Designing a minibinder for a PRC-barrel domain

How can a small protein hold on to a patch of exposed hydrocarbon with charges around its rim? That is the problem posed by this site on a PRC-barrel domain-containing protein from a Clostridiales bacterium. Leucine, isoleucine and phenylalanine side chains project from helical segments, close to acidic and basic residues and glycine-containing loops. Covering nonpolar surface releases water and is generally favorable, but the covering side chains must fit, and any polar group they bury needs a new partner.

Target sequence: MKRVSDIIGMTVVDSKGSPIGEVERVICSRTRGRVLGITLKRKRPGRGRAVVHYRDILSFGDDLLIVNDRAPGRDLDMPDIGRPEDGEDITGYLVLTADGREIGVIKDTVIGENSGTIEGYIIAGDLFEDLIKGRKLLRLDNTAAVGKGCVVLDTVEIDSLDSPGGLENLLKLNNQKQ

Starting binder sequence: MSSRERRRRIRKLLRKFEKGLSREERELFRQVMSNPGLKEQFYDQVEELLEDMDEEELEEFERELERRFG

Folding the sequences together gives this model.
Amino acid sequence: MKRVSDIIGMTVVDSKGSPIGEVERVICSRTRGRVLGITLKRKRPGRGRAVVHYRDILSFGDDLLIVNDRAPGRDLDMPDIGRPEDGEDITGYLVLTADGREIGVIKDTVIGENSGTIEGYIIAGDLFEDLIKGRKLLRLDNTAAVGKGCVVLDTVEIDSLDSPGGLENLLKLNNQKQ
Amino acid sequence: MSSRERRRRIRKLLRKFEKGLSREERELFRQVMSNPGLKEQFYDQVEELLEDMDEEELEEFERELERRFG
Repeated sequence: MKRVSDIIGMTVVDSKGSPIGEVERVICSRTRGRVLGITLKRKRPGRGRAVVHYRDILSFGDDLLIVNDRAPGRDLDMPDIGRPEDGEDITGYLVLTADGREIGVIKDTVIGENSGTIEGYIIAGDLFEDLIKGRKLLRLDNTAAVGKGCVVLDTVEIDSLDSPGGLENLLKLNNQKQ
Repeated sequence: MSSRERRRRIRKLLRKFEKGLSREERELFRQVMSNPGLKEQFYDQVEELLEDMDEEELEEFERELERRFG
């Protein structure tokens, strides 16, 4: 699995290894639960926004993305990638309980490299608590309510939030191995 | 910021962080820090968290620790 923030700025090459740009944005569809494509930083200004549809991404390497020779395309031909609708990118959205308590802010998106699926959203809460308990991973297949600038979780969704890090989880894993 | 400066900043943050722990949390922290493998994993998590922060966010966190635990 990869974080979107780790993909931004990666060099993009064609199948022959020739560089065609750098990743500017990763375009995810929250409502479809998948990566739609990427936009590129161009080396030469004055050409329209270059986009790569997810179907044209051959490999997520450690340091670069490999795309097929048809890439890049034009943003006008792929409006879902070139001009994504509001509420599709929920980075920066506030995460609340139904009674208005703030859990944190969506900091990043986790995707499956091979599947192109959104695996979840990383919630940055109070940093002190995040060091003890780990950052929370929100999976939207739990039917969280999404509004303008916010995500509202019910009690079941809150209780099922995954927290795969922090001091508590490090000791739990060590004790289970013994 | 250099790798050495980042490590010094992390150590400084963790000293103040420890001051803020409850008795139960401090016991967890000490168990992690006494195990070299767990300590390294925890330091890796701290570095990852700090890399996700811009300088403004990190300064705010440092101010909050100073307010709470001086």

The binder has 70 residues and four helices. Its helices 2 and 3 meet the target's L167, L170 and L171, while helices 1, 3 and 4 gather around the target's L127, F128 and L131. All structures and binding effects here are estimates from modeling, with no experimental test behind them.

Each round makes one edit to the binder and compares the result with the baseline, meaning the best design so far. The starting design is the first baseline.

1. What does V to Y at position 32 do? It is predicted to impair binding severely. The binder's V32, on helix 2, rests against the target's L167, L170 and L171. With tyrosine there, the complex cannot be placed reliably, so its new contacts are unknown. A plausible inference is that a space suited to a small branched side chain cannot take a large ring and its hydroxyl. The baseline keeps V32.

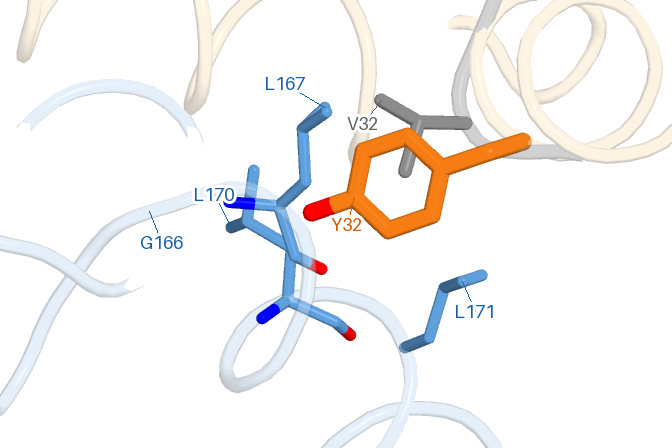
V to Y at binder position 32, with the variant laid onto the earlier design's pose near target G166, L167, L170 and L171; the old side chain is gray, the new one orange and the target's residues blue. Here and below, any dashes link polar atoms that lie close in one sampled model; the text goes by what most predictions agree on, which may be fewer bonds.

2. How does V to L at position 32 fare? Predicted affinity falls. Leucine keeps the hydrocarbon character of valine and adds only one carbon, yet the model again fails to settle on a binding arrangement. Taken with the tyrosine result, this suggests that size and shape matter against the target's L167, L170 and L171, and that being nonpolar is not enough. Valine stays.

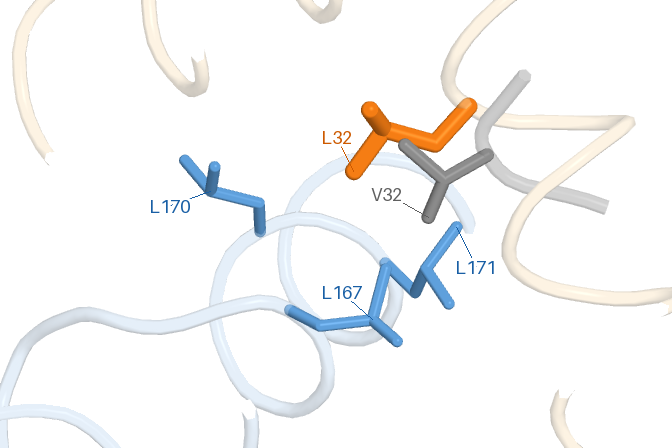
V to L at binder position 32, with target L167, L170 and L171.

3. What follows from L to F at position 21? Predicted binding is essentially unchanged. The binder's L21, in the loop after helix 1, touches the target's F128 and I132. Phenylalanine keeps both and also reaches L131. However, the binder's F17 loses touch with the target's I132 and L167, and at the rim a salt bridge from binder E51 to target R3 appears while one from binder D52 to target R135 disappears. The gains and losses may simply cancel. The edit is not kept.

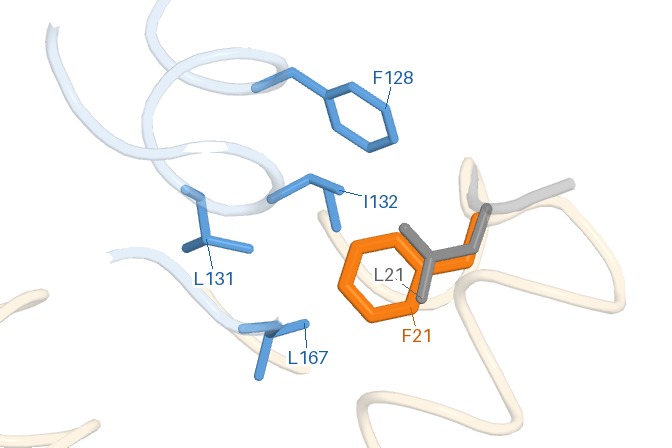
L to F at binder position 21, with target F128, L131, I132 and L167.

4. What is the effect of F to L at position 42? The variant is expected to be a weaker binder. From helix 3, the binder's F42 spans the target's L131, L167 and L170, linking the two helical parts of the site. The leucine variant yields no dependable model of the complex. Its smaller side chain probably cannot cover the same span as the ring. F42 remains in the baseline.

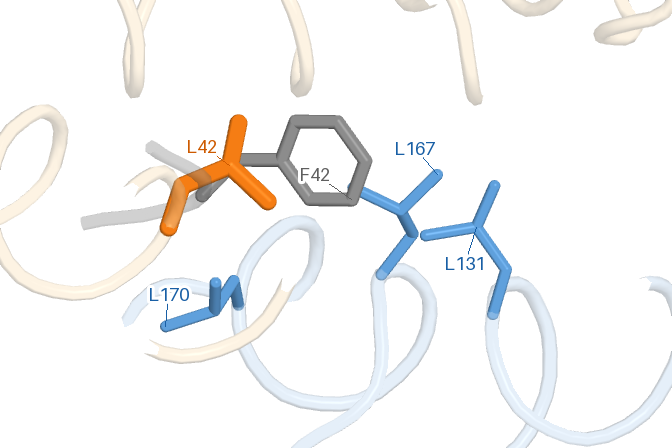
F to L at binder position 42, with target L131, L167 and L170.

5. What happens with V to L at position 46? This edit is predicted to weaken binding. The binder's V46, one helical turn beyond F42, lies against the target's L131. How the leucine variant would sit on the target is uncertain, so any explanation is tentative, but the longer side chain may crowd a spot that valine already fills. The baseline is unchanged.

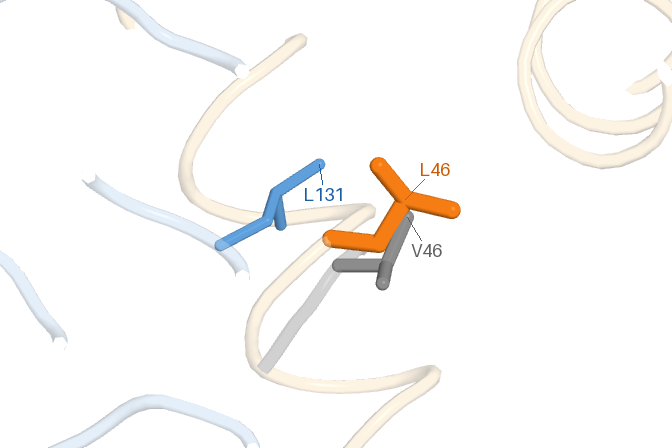
V to L at binder position 46, with target L131.

6. How about L to I at position 65? The two designs perform about equally in silico. The binder's L65, on helix 4, only grazes the target's F128. Isoleucine has the same atoms with the branch nearer the backbone, and it makes fuller contact with that ring, as does the binder's R68 in this variant. The added contact brings no evident benefit, and leucine is retained.

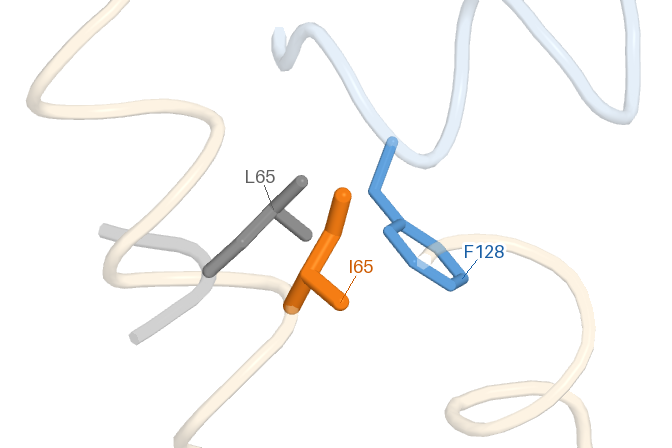
L to I at binder position 65, with target F128.

7. What comes of Q to I at position 45? Predicted affinity rises. The binder's Q45, on helix 3, lies against the target's G165 and hydrogen bonds to the backbone of G166. Isoleucine gives up that bond and leans on the target's L170 instead. Elsewhere, the binder's D52 trades its salt bridge with target R135 for one with K107, and binder E25 comes close to the like charge of target E168. The likely lesson is that covering a leucine can be worth more than a hydrogen bond that water could also supply. The I45 design becomes the baseline.

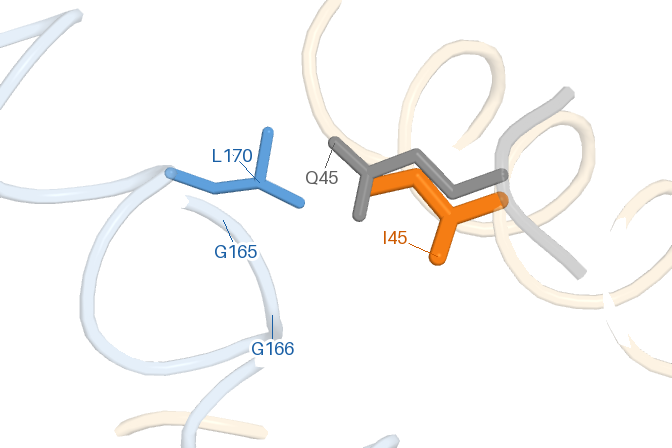
Q to I at binder position 45, with target G165, G166 and L170.

8. What does F to Y at position 69 do? The variant underperforms in silico. Both rings, near the end of the binder's helix 4, contact the target's F128. The other shifts even look helpful, since binder D52 regains target R135 and binder E25 moves away from target E168. The contacts therefore do not explain the loss, though the new hydroxyl may be costly to hold beside a nonpolar surface. F69 stays.

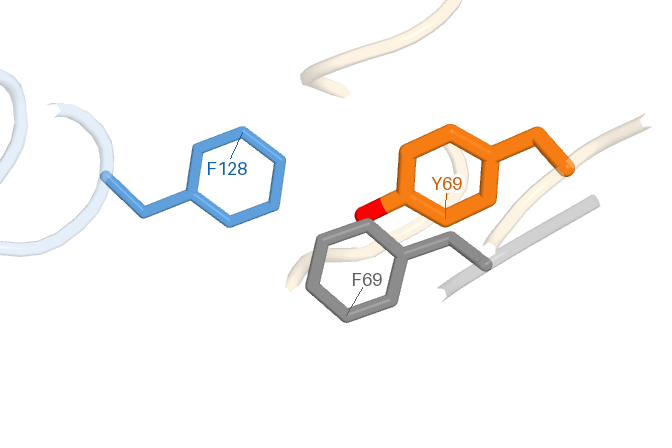
F to Y at binder position 69, with the old binder laid onto the new pose beside target F128.

9. How does E to D at position 64 compare? It makes no appreciable difference to predicted binding. Neither acid, on the binder's helix 4, has a lasting contact with the target, and the edit shortens the side chain without altering its charge. The binder's D52 switches its salt bridge from target K107 back to R135, which hints that these partners are roughly interchangeable. The baseline keeps E64.

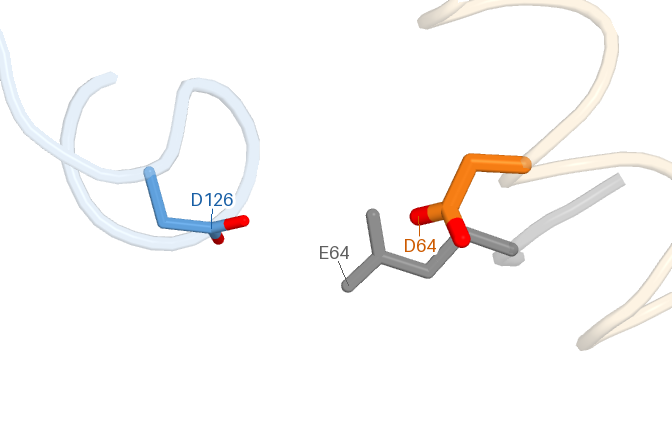
E to D at binder position 64, with target D126.

10. What is the result of L to Y at position 65? Binding is predicted to weaken. Tyrosine lies against the target's F128, which the binder's leucine hardly reaches, and the like charges of binder E25 and target E168 separate. Neither change accounts for the decline. Since isoleucine is tolerated here, the bulk or the hydroxyl of tyrosine may be a poor fit. The edit is dropped.

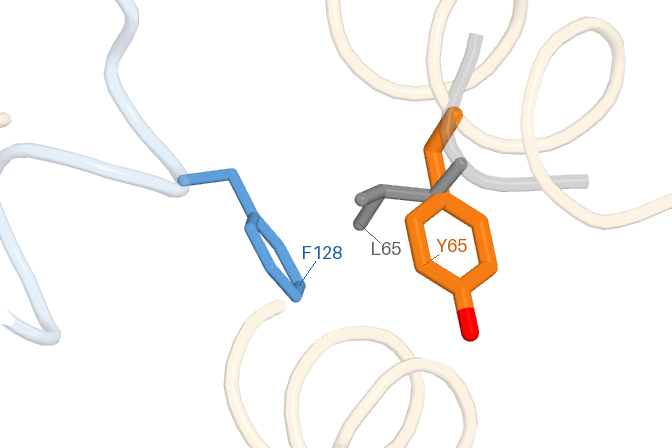
L to Y at binder position 65, with target F128.

11. What happens with L to Y at position 49? This edit is predicted to improve binding. The binder's L49, on helix 3, touches the target's L127, L131 and R135, where the nonpolar patch meets the charged rim. Tyrosine keeps these contacts and extends to D130. Its ring can cover hydrocarbon while its hydroxyl tolerates polar neighbors, which probably suits this boundary. Binder D52 also regains its salt bridge to target R135, and binder E25 leaves target E168, although binder V46 loses target L131 and binder R68 loses its salt bridge to target D126. Y49 joins I45 in the baseline.

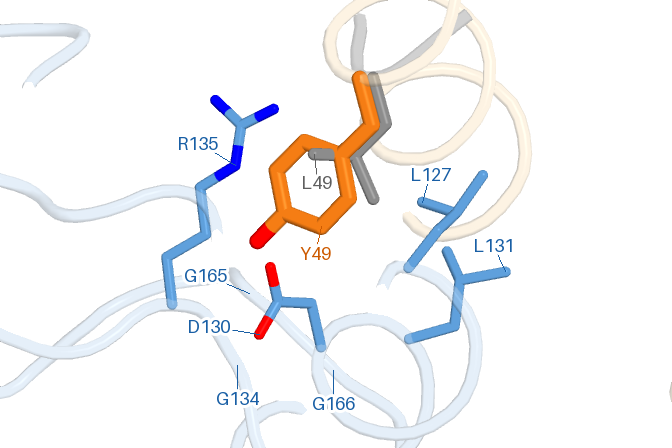
L to Y at binder position 49, with target L127, D130, L131 and R135 among the residues drawn.

12. What follows from Y to E at position 49? Predicted affinity falls sharply. Glutamate forms a salt bridge with the target's R135 and still touches L127, but the tyrosine's contacts with D130 and L131 are gone. The new ion pair apparently cannot repay the loss of nonpolar cover, and the carboxylate may also be unwelcome near the target's acidic D130. The baseline keeps Y49.

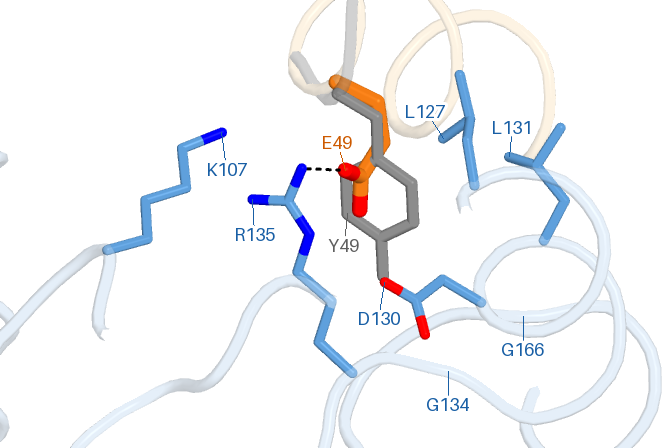
Y to E at binder position 49, with target L127, D130, L131 and R135 among the residues drawn.

13. What is the effect of F to W at position 29? Predicted binding stays about level. The binder's F29, on helix 2, contacts the target's L167, and tryptophan does the same without finding another partner. There seems to be room for the larger ring but little for it to gain. The edit is not carried forward.

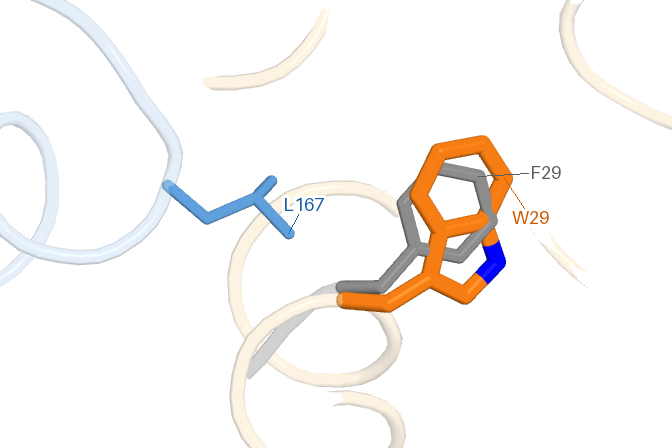
F to W at binder position 29, with target L167.

14. How does Y to D at position 49 fare? The variant is expected to be a weaker binder. Aspartate concentrates on the target's R135, with a salt bridge and a backbone hydrogen bond, and gives up the tyrosine's contacts with L127, D130 and L131. As with glutamate, pairing with the arginine seems a poor exchange for covering the leucines. The contacts leave it unclear why aspartate costs less than glutamate, though the extra hydrogen bond may help. Tyrosine stays.

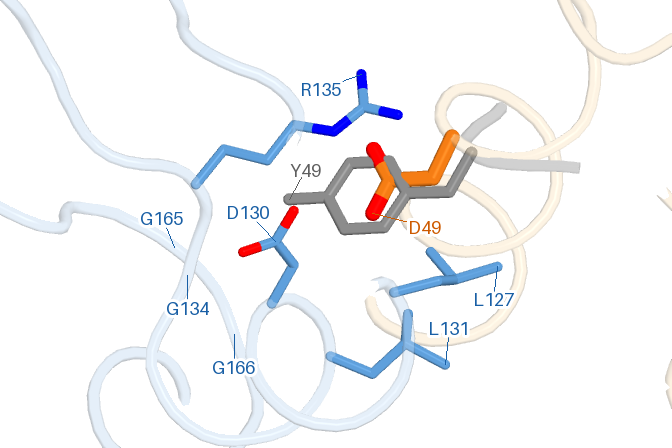
Y to D at binder position 49, with target L127, D130, L131 and R135 among the residues drawn.

15. What comes of M to R at position 53? In silico, the variant roughly matches the baseline. The binder's M53, in the loop after helix 3, rests on the target's L127. Arginine preserves that contact and adds a hydrogen bond to the backbone of target G125, but it also brings a positive charge near target R135. The bond and the repulsion may offset each other. Arginine is not adopted.

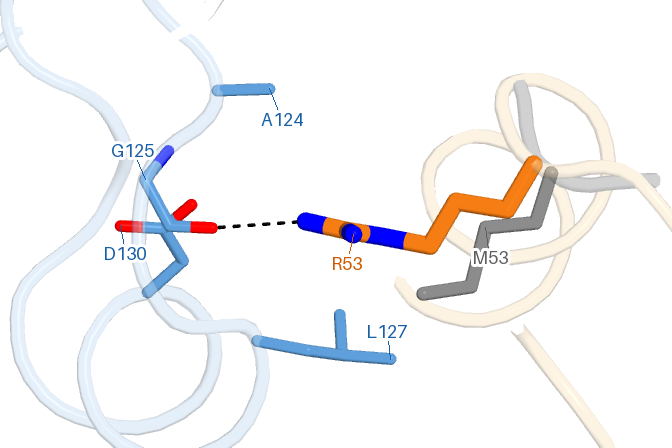
M to R at binder position 53, with target A124, G125, L127 and D130.

16. What does M to Y at position 53 do? It is predicted to strengthen binding. Tyrosine contacts the target's L127, just as methionine does, so the visible gains lie elsewhere: binder V46 returns to target L131, and binder Y49 hydrogen bonds to the backbone of target R135. A stiffer, uncharged side chain may cover L127 while helping the end of helix 3 settle, without the repulsion that arginine brings. The baseline now carries I45, Y49 and Y53.

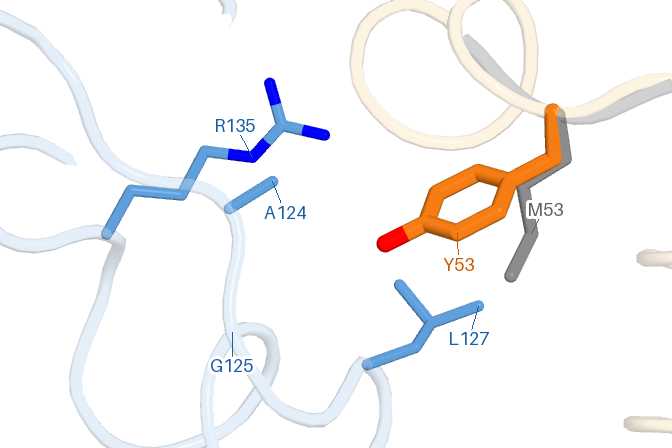
M to Y at binder position 53, with target A124, G125, L127 and R135.

17. What happens with Y to L at position 49? Restoring the original residue is predicted to impair binding. Leucine touches the target's D130, L131 and R135, but lacks the tyrosine's contact with L127 and its hydrogen bond to the R135 backbone. Binder F61 gains target L131, while binder F17 loses target L167. Tyrosine thus comes out ahead of leucine with either methionine or tyrosine at position 53, which supports the idea that its reach and polar tip suit the rim. Y49 is retained.

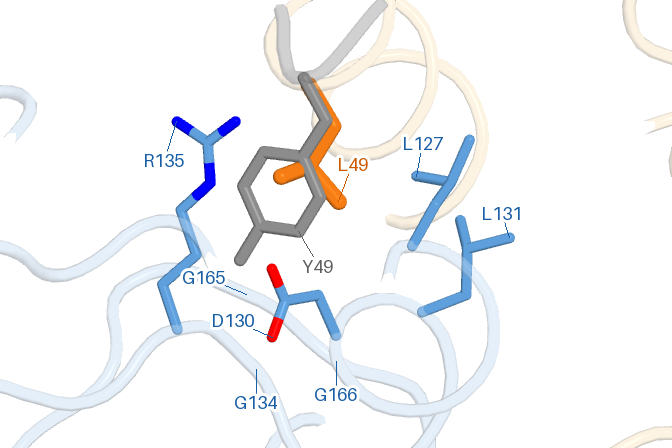
Y to L at binder position 49, with target L127, D130, L131 and R135 among the residues drawn.

18. How does E to Q at position 64 compare? Predicted affinity hardly moves. Glutamine removes the negative charge from this spot on the binder's helix 4 and, like glutamate, makes no persistent contact with the target. Together with the aspartate result, this suggests that the position has little say in binding. The baseline stands.

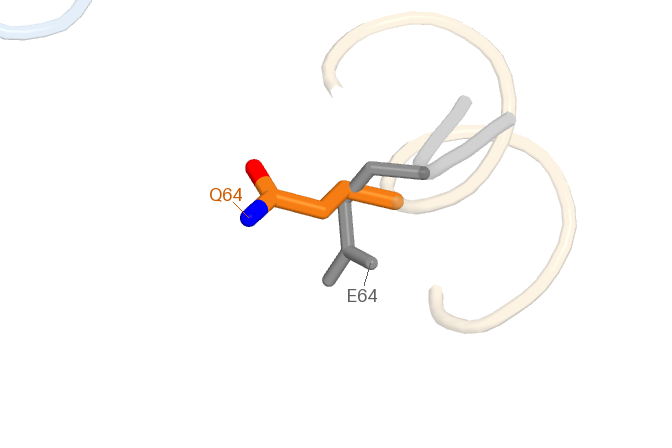
E to Q at binder position 64, with no target residue close enough to be drawn.

The best design overall comes from round 16 and carries Q to I at position 45, L to Y at position 49 and M to Y at position 53. It is expected to be a much stronger binder than the starting design, and its interface is modeled with confidence.

Final binder sequence: MSSRERRRRIRKLLRKFEKGLSREERELFRQVMSNPGLKEQFYDIVEEYLEDYDEEELEEFERELERRFG

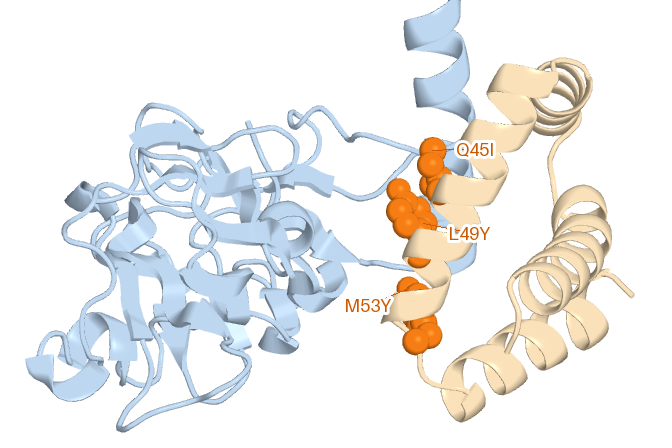
The whole final complex, with the target pale blue, the binder pale orange and the side chains that differ from the start as orange spheres.

What does this target want from a binder? The predictions favor closely fitted nonpolar side chains at the center. Against the target's L167, L170 and L171, that means a small valine at binder position 32, a phenylalanine at 42 and an isoleucine in place of glutamine at 45, with either phenylalanine or tryptophan at 29. Against the target's L131, valine is preferred to leucine at binder position 46. The binder's F17 and F61 also cover the patch around target F128, though neither is tested by an edit.

Where the target's L127 meets D130 and R135, the predictions favor tyrosine at binder positions 49 and 53, combining a broad ring with a polar tip. The binder's E48 and D52 form salt bridges to target R3 and R135 in the final model, but such pairings shift between variants and look secondary. Position 64 tolerates both polar replacements tried.

The predictions argue against enlarging binder positions 32 or 46, shrinking 42, or putting an acid at 49 even when it forms a salt bridge. They also disfavor tyrosine at 65 or 69, beside the target's F128, where nonpolar side chains without a hydroxyl do better.